Scientist: The target is a bacterial DUF2249 domain-containing protein, or one domain of it: MSAGGAGKPLEIFETIDARGWEPPQPMMRVLDTLERLPRGKKVIMLLHCEPRPLFRVLKNNSFDYRCRFVPDGHFEITIWHYADTLATSADLD

The starting design is a 90-residue minibinder: SEKFYALFEVFKEALEFLPKNDKDLFEFFTEAFFAFVGAYVQPPEESKILLKKLAEKLEKGKERIGKFKNPEARKRGFEWADKLKKLALQ

A model of the two together, with the target as the first chain:
Amino acid sequence: MSAGGAGKPLEIFETIDARGWEPPQPMMRVLDTLERLPRGKKVIMLLHCEPRPLFRVLKNNSFDYRCRFVPDGHFEITIWHYADTLATSADLD
Amino acid sequence: SEKFYALFEVFKEALEFLPKNDKDLFEFFTEAFFAFVGAYVQPPEESKILLKKLAEKLEKGKERIGKFKNPEARKRGFEWADKLKKLALQ
Repeated sequence: MSAGGAGKPLEIFETIDARGWEPPQPMMRVLDTLERLPRGKKVIMLLHCEPRPLFRVLKNNSFDYRCRFVPDGHFEITIWHYADTLATSADLD
Repeated sequence: SEKFYALFEVFKEALEFLPKNDKDLFEFFTEAFFAFVGAYVQPPEESKILLKKLAEKLEKGKERIGKFKNPEARKRGFEWADKLKKLALQ
């Protein structure tokens, strides 16, 4: 269900499939990508495990995120700049 | 934040170089990286204490770094440890 008055969906800047990667590689890769993330765009990362320490790092650096468990047994993490949060709600439908 | 990314960039340089050049030093800097993340996610007062402990770990680790056989990894390891220590204490 789309939110009334929603802005444009965020475009994907990069998709990181880190399923099967060993630590610290997924965190290193996504943090590197986020350093370059433009406003109005999002990053998608796929993981087998929920990356709980990452979520607080994201909040402390003015990023927002959504974490979904997909039934095939992996997590889908979508990450964007906090300032874009209203625009992102349309993307997550 | 500026401090988080300053530290992250030094760790990135070390952890990209070391896996092919010195496995033991890679493990040392991997441990230090997770200590950095663990410190960063705490409330400000606790984070400051943990970053001081990280700086102490990096300084004490120079003795361990000096024992590694790869001379380039040793030299760069000292440089990375010094940069990280300075940034952690800022």

Where do they meet?

Colleague: The binder's first two helices cover a largely hydrophobic patch of the target: P23, P24, M27, M28, L31 and V57. The target's acidic D32 and E35 line one edge, and R56, N60 and N61 another. All structures and binding effects here are computed, not measured.

Scientist: With the start as the baseline, what does the binder swap F11R do?

Colleague: F11, in helix 1, only grazes target M28. The candidate ranks far worse, with no reliable placement on the target. So faint a contact hardly explains that; perhaps the phenylalanine supports the binder's own fold.

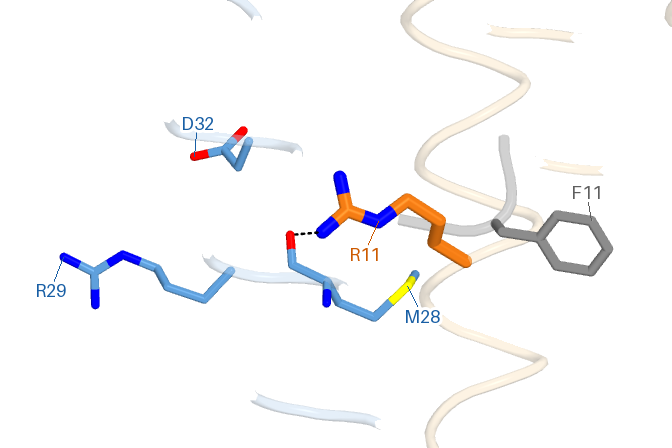
F11R near target M28, R29 and D32, with the old side chain gray, the new one orange and target residues blue. Throughout, dashed lines are the polar contacts of just the one model drawn; the description keeps to bonds found in a majority of the models.

Scientist: What about F8R, on the same helix?

Colleague: F8 lies against target M28, L31 and D32. Predicted binding is weaker, and the bound arrangement is uncertain. A charged side chain probably suits the methionine and leucine poorly, even with an aspartate nearby.

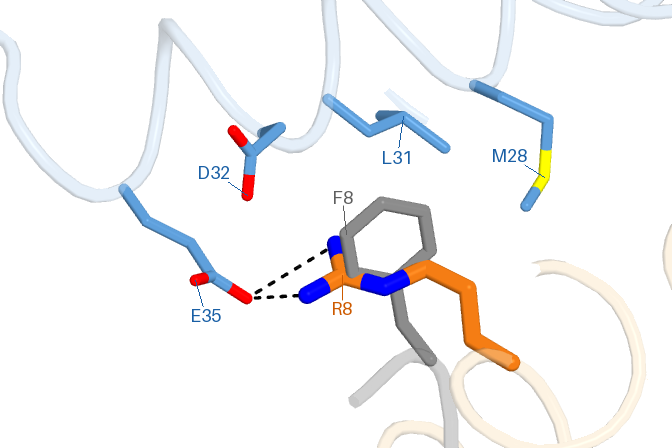
F8R beside target M28, L31, D32 and E35.

Scientist: And S1M, at the binder's tip?

Colleague: S1 makes a backbone hydrogen bond to target N61. This candidate comes out behind in the prediction and cannot be placed with confidence. Methionine has the same backbone atoms, so that bond offers no clear explanation.

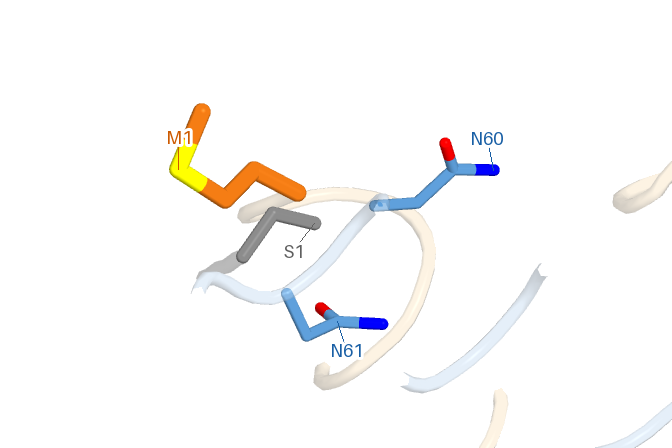
S1M near target N60 and N61.

Scientist: How do Y5N and K12L fare together?

Colleague: In helix 1, Y5 rests on target E35, while K12 touches M28 and forms a salt bridge with D32. The pair is predicted to bind far worse. There is no trustworthy structure, but leucine cannot form that bridge and asparagine offers less surface than tyrosine. Either loss could matter.

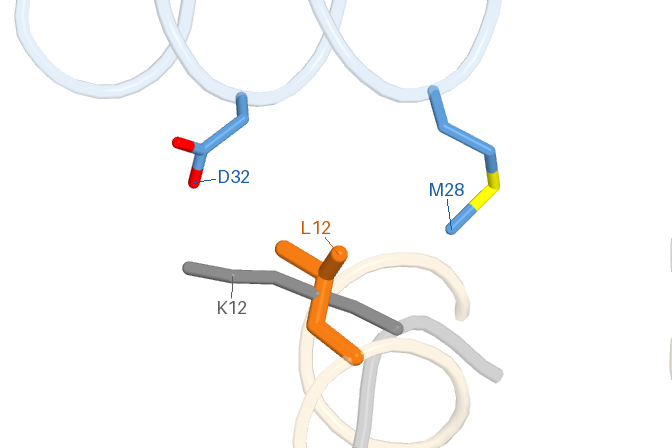
K12L by target M28 and D32, with the variant laid onto the earlier design's pose.

Scientist: What happens with E9R?

Colleague: E9, in helix 1, holds a negative charge near the target's similarly charged D32 and E35. The swap ranks better and becomes the baseline. R9 lies against E35 and forms a salt bridge with it, so the gain likely comes from turning repulsion into attraction.

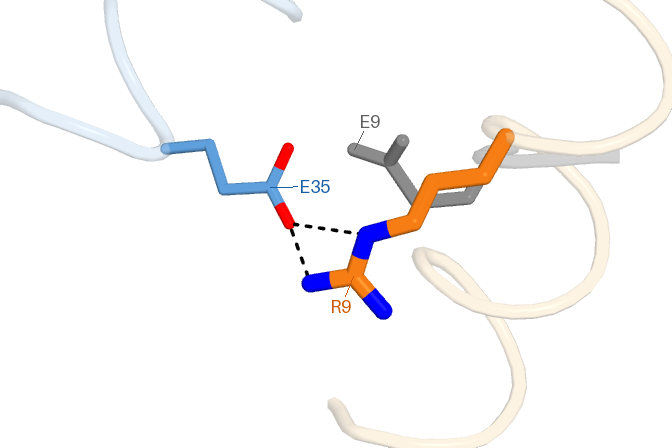
E9R beside target E35.

Scientist: From there, what about R9K with Y40L?

Colleague: R9 has that bridge. Y40, in helix 2, touches target V57 and N60 and hydrogen bonds to N61 and the N60 backbone. The candidate ranks worse, with no dependable binding geometry. Lysine keeps the charge, whereas leucine cannot make side-chain hydrogen bonds, but neither swap can be blamed alone.

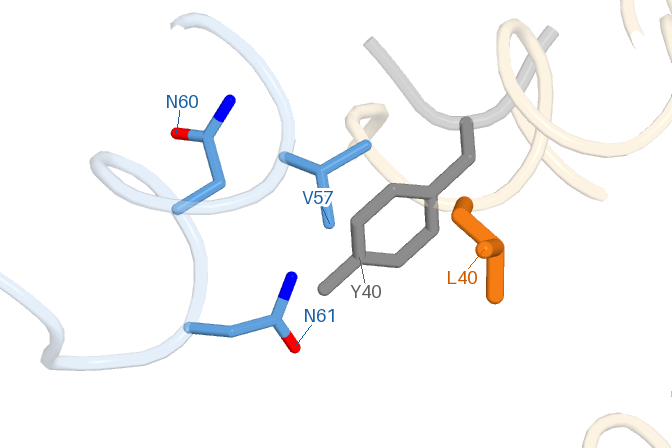
Y40L near target V57, N60 and N61.

Scientist: How does L15M compare?

Colleague: L15, in helix 1, contacts target M28. Predicted binding is about the same, so leucine stays. Methionine keeps that contact and also reaches target P24, suggesting that either hydrophobic side chain serves here.

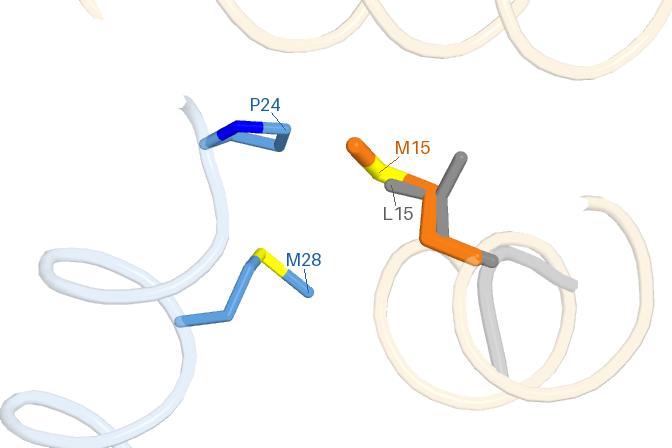
L15M beside target P24 and M28.

Scientist: And F33V with V37Y, in helix 2?

Colleague: F33 covers target P24, M27 and M28, while V37 brushes M27, P53 and V57. This pair falls far behind in the prediction, and its position on the target is unresolved. Valine may leave a hollow, or tyrosine may bury a hydroxyl without a partner.

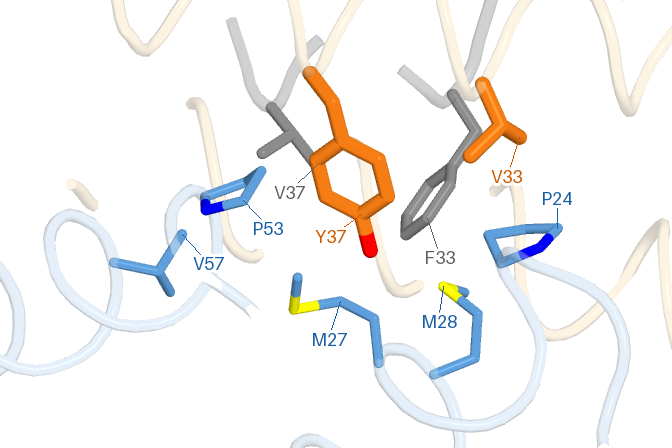
F33V and V37Y among target P24, M27, M28, P53 and V57.

Scientist: What do Y5I and F26N do together?

Colleague: Y5 leans on target E35, and F26, in helix 2, skims P24 and Q25. Predicted binding is weaker. I5 scarcely reaches E35, and N26 has no consistent contact. Binder F8 picks up E35, but S1 loses its bond to N61, and F4 leaves L31 and V57. The smaller side chains may let the binder shift, though their effects cannot be separated.

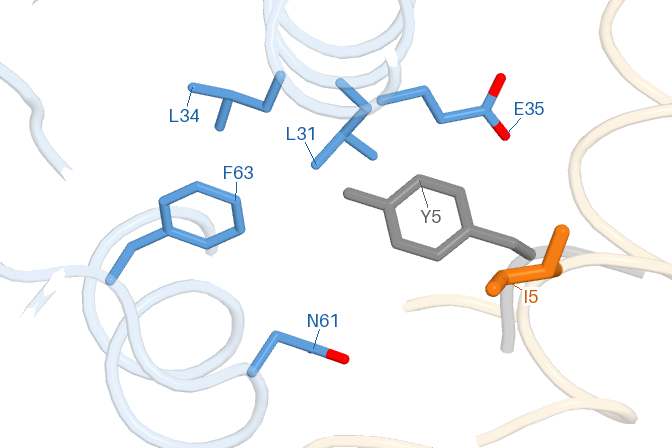
Y5I near target L31, L34, E35, N61 and F63.

Scientist: What about Y5W alone?

Colleague: Again the tyrosine starts against target E35. This candidate ranks far better and is the new baseline. W5 spans target L31, L34, E35 and F63, so its larger ring probably fills a hydrophobic recess that smaller residues leave open. Elsewhere, binder F4 gains contact with N61, while Y40 stops resting against V57 and N60.

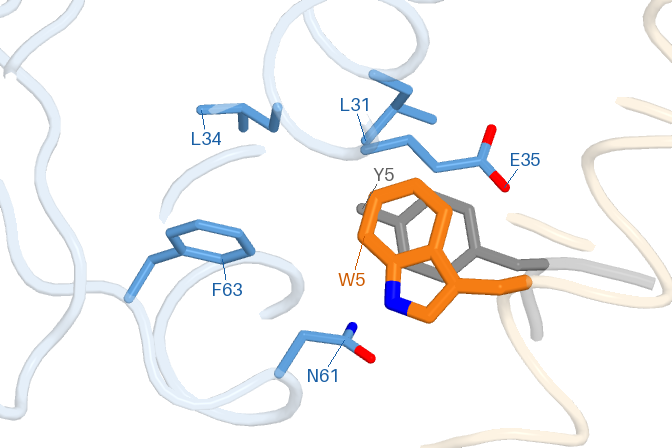
Y5W near target L31, L34, E35, N61 and F63.

Scientist: Suppose Y40A and V41A come next.

Colleague: Y40 now makes just a backbone hydrogen bond to target N60. V41 touches P53 and R56, with a backbone bond to R56. The pair is predicted to bind better, and both swaps join the baseline. Each alanine makes a backbone bond to N60. Small side chains may let this end of helix 2 settle closer, though neither earns the credit alone.

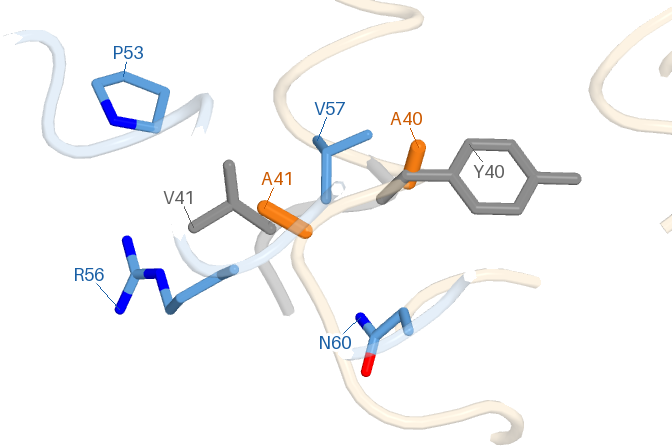
Y40A and V41A by target P53, R56, V57 and N60.

Scientist: Where does V37L land?

Colleague: V37 contacts target M27. The candidate ranks about level, leaving the baseline unchanged. Leucine adds target P53, and binder F34 gains M27, but these extra contacts bring no evident benefit.

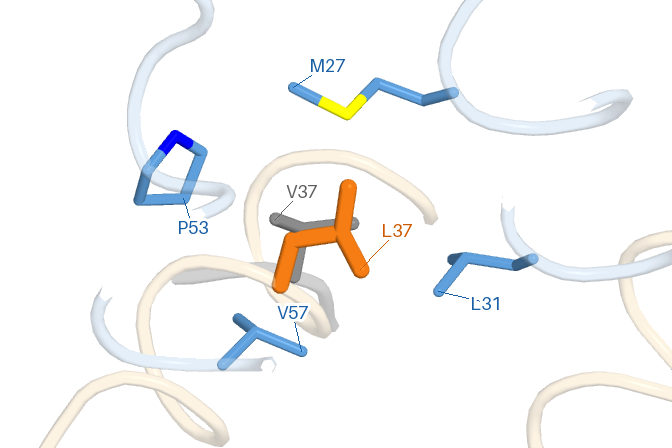
V37L among target M27, L31, P53 and V57.

Scientist: And F33Y with A40T?

Colleague: F33 sits on target P24, M27 and M28, and A40 has its backbone bond to N60. Predicted binding is much weaker. T40 keeps the bond, while Y33 loses M27. The added hydroxyl may fit this nonpolar spot badly, although branched threonine could also strain the helix.

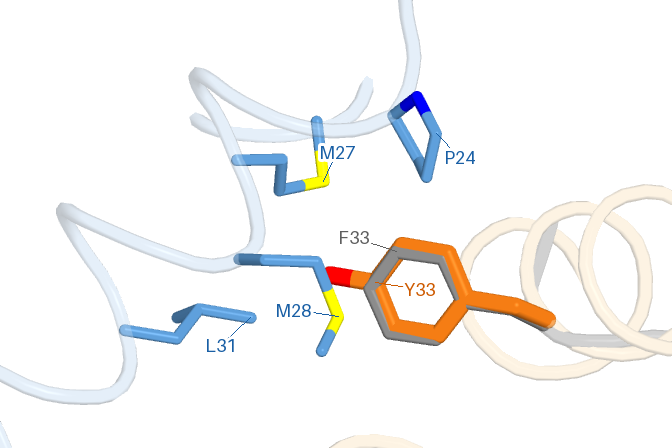
F33Y beside target P24, M27, M28 and L31.

Scientist: What about F4Q with F34I?

Colleague: F4, in helix 1, meets target L31, V57 and N61, and F34, in helix 2, covers P23 and P24. The candidate ranks far worse. Q4 hydrogen bonds to N61 but gives up the hydrophobic contacts, and I34 has no lasting contact, though binder A41 gains R56. Aromatic rings fit well against prolines and aliphatic side chains, so losing either ring could be costly.

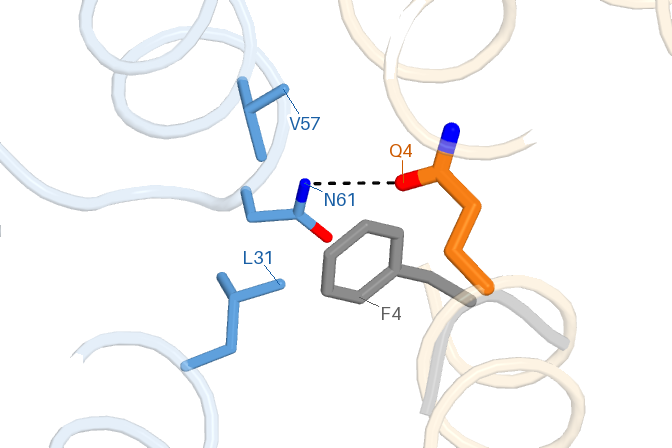
F4Q near target L31, V57 and N61.

Scientist: How does V37W do?

Colleague: The valine still touches target M27. The prediction is essentially unchanged, so valine stays. Tryptophan reaches target M27, L31, L54 and V57. Binder F34 gains M27 and A40 gains V57, while F26 loses P24. As with leucine, the position seems to accept bulk without rewarding it.

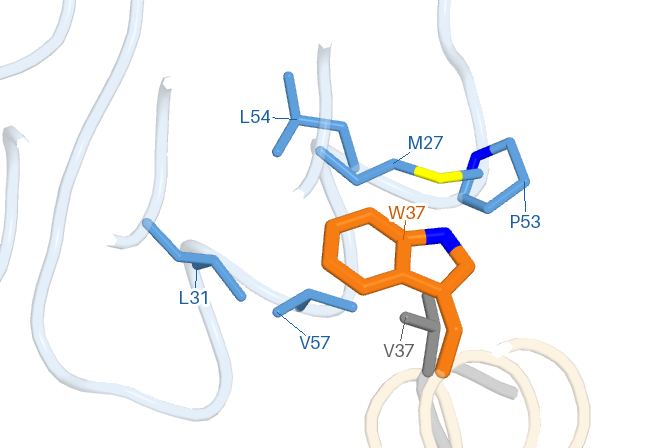
V37W among target M27, L31, P53, L54 and V57.

Scientist: What happens with T30L and A41L?

Colleague: T30, in helix 2, rests on target P24, and A41 makes its backbone bond to N60. The pair comes out far behind in the prediction. Both contacts persist, and L41 adds target P53 and R56. However, binder F26 loses P24, F34 loses P23 and V37 loses M27. Bulk at either position may push helix 2 out of its seat.

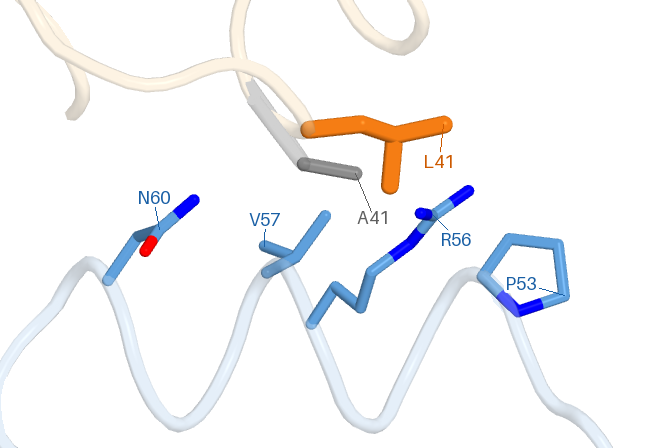
A41L by target P53, R56, V57 and N60.

Scientist: And F4Q paired with F8L?

Colleague: F4 contacts target L31, V57 and N61, and F8 contacts M28, L31 and D32. This candidate is predicted to bind far worse. Q4 only grazes N61, and L8 keeps just L31. Binder W5 loses L31, although F34, A40 and A41 gain M27, V57 and R56 respectively. Removing both rings probably loosens the hydrophobic cluster around target L31.

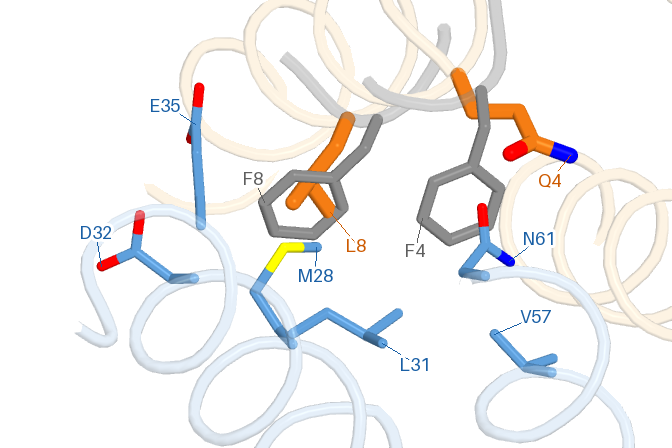
F4Q and F8L near target M28, L31, D32, E35, V57 and N61.

Scientist: Which design ranks best overall?

Colleague: The one carrying Y5W, E9R, Y40A and V41A. It ranks far better than the start, with a confidently predicted interface. Its sequence is: SEKFWALFRVFKEALEFLPKNDKDLFEFFTEAFFAFVGAAAQPPEESKILLKKLAEKLEKGKERIGKFKNPEARKRGFEWADKLKKLALQ

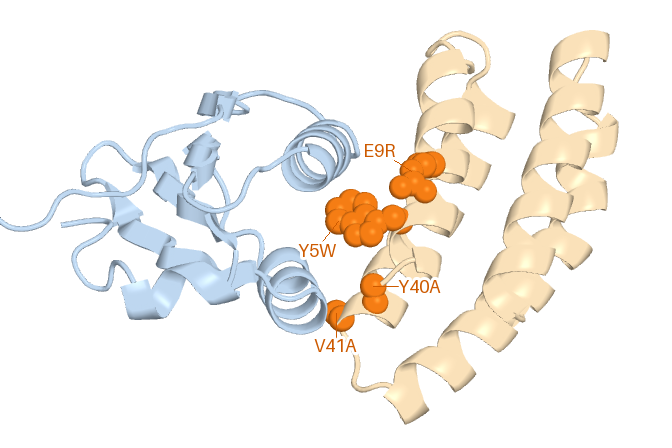
The final complex, with the target pale blue, the binder pale orange and side chains that differ from the start as orange spheres.

Scientist: So what does this target want from a binder?

Colleague: The predictions favor aromatic rings over the hydrophobic patch: binder F4, W5 and F8 around target L31, and binder F33 and F34 across target P23, P24, M27 and M28. Single swaps support W5 and F8, while the evidence for the others comes from pairs. At the acidic edge, they favor positive charge, with binder R9 facing E35 and, less certainly, K12 facing D32. Near target N60, with W5 in place, they favor alanines at binder positions 40 and 41, which bond through the backbone.

Binder positions 15 and 37 accept other hydrophobic residues with no predicted gain. The predictions argue against an acid at 9, arginine at 8 or 11, and methionine at 1, as well as combinations that shrink the interface rings, make them more polar, or put leucines at 30 and 41.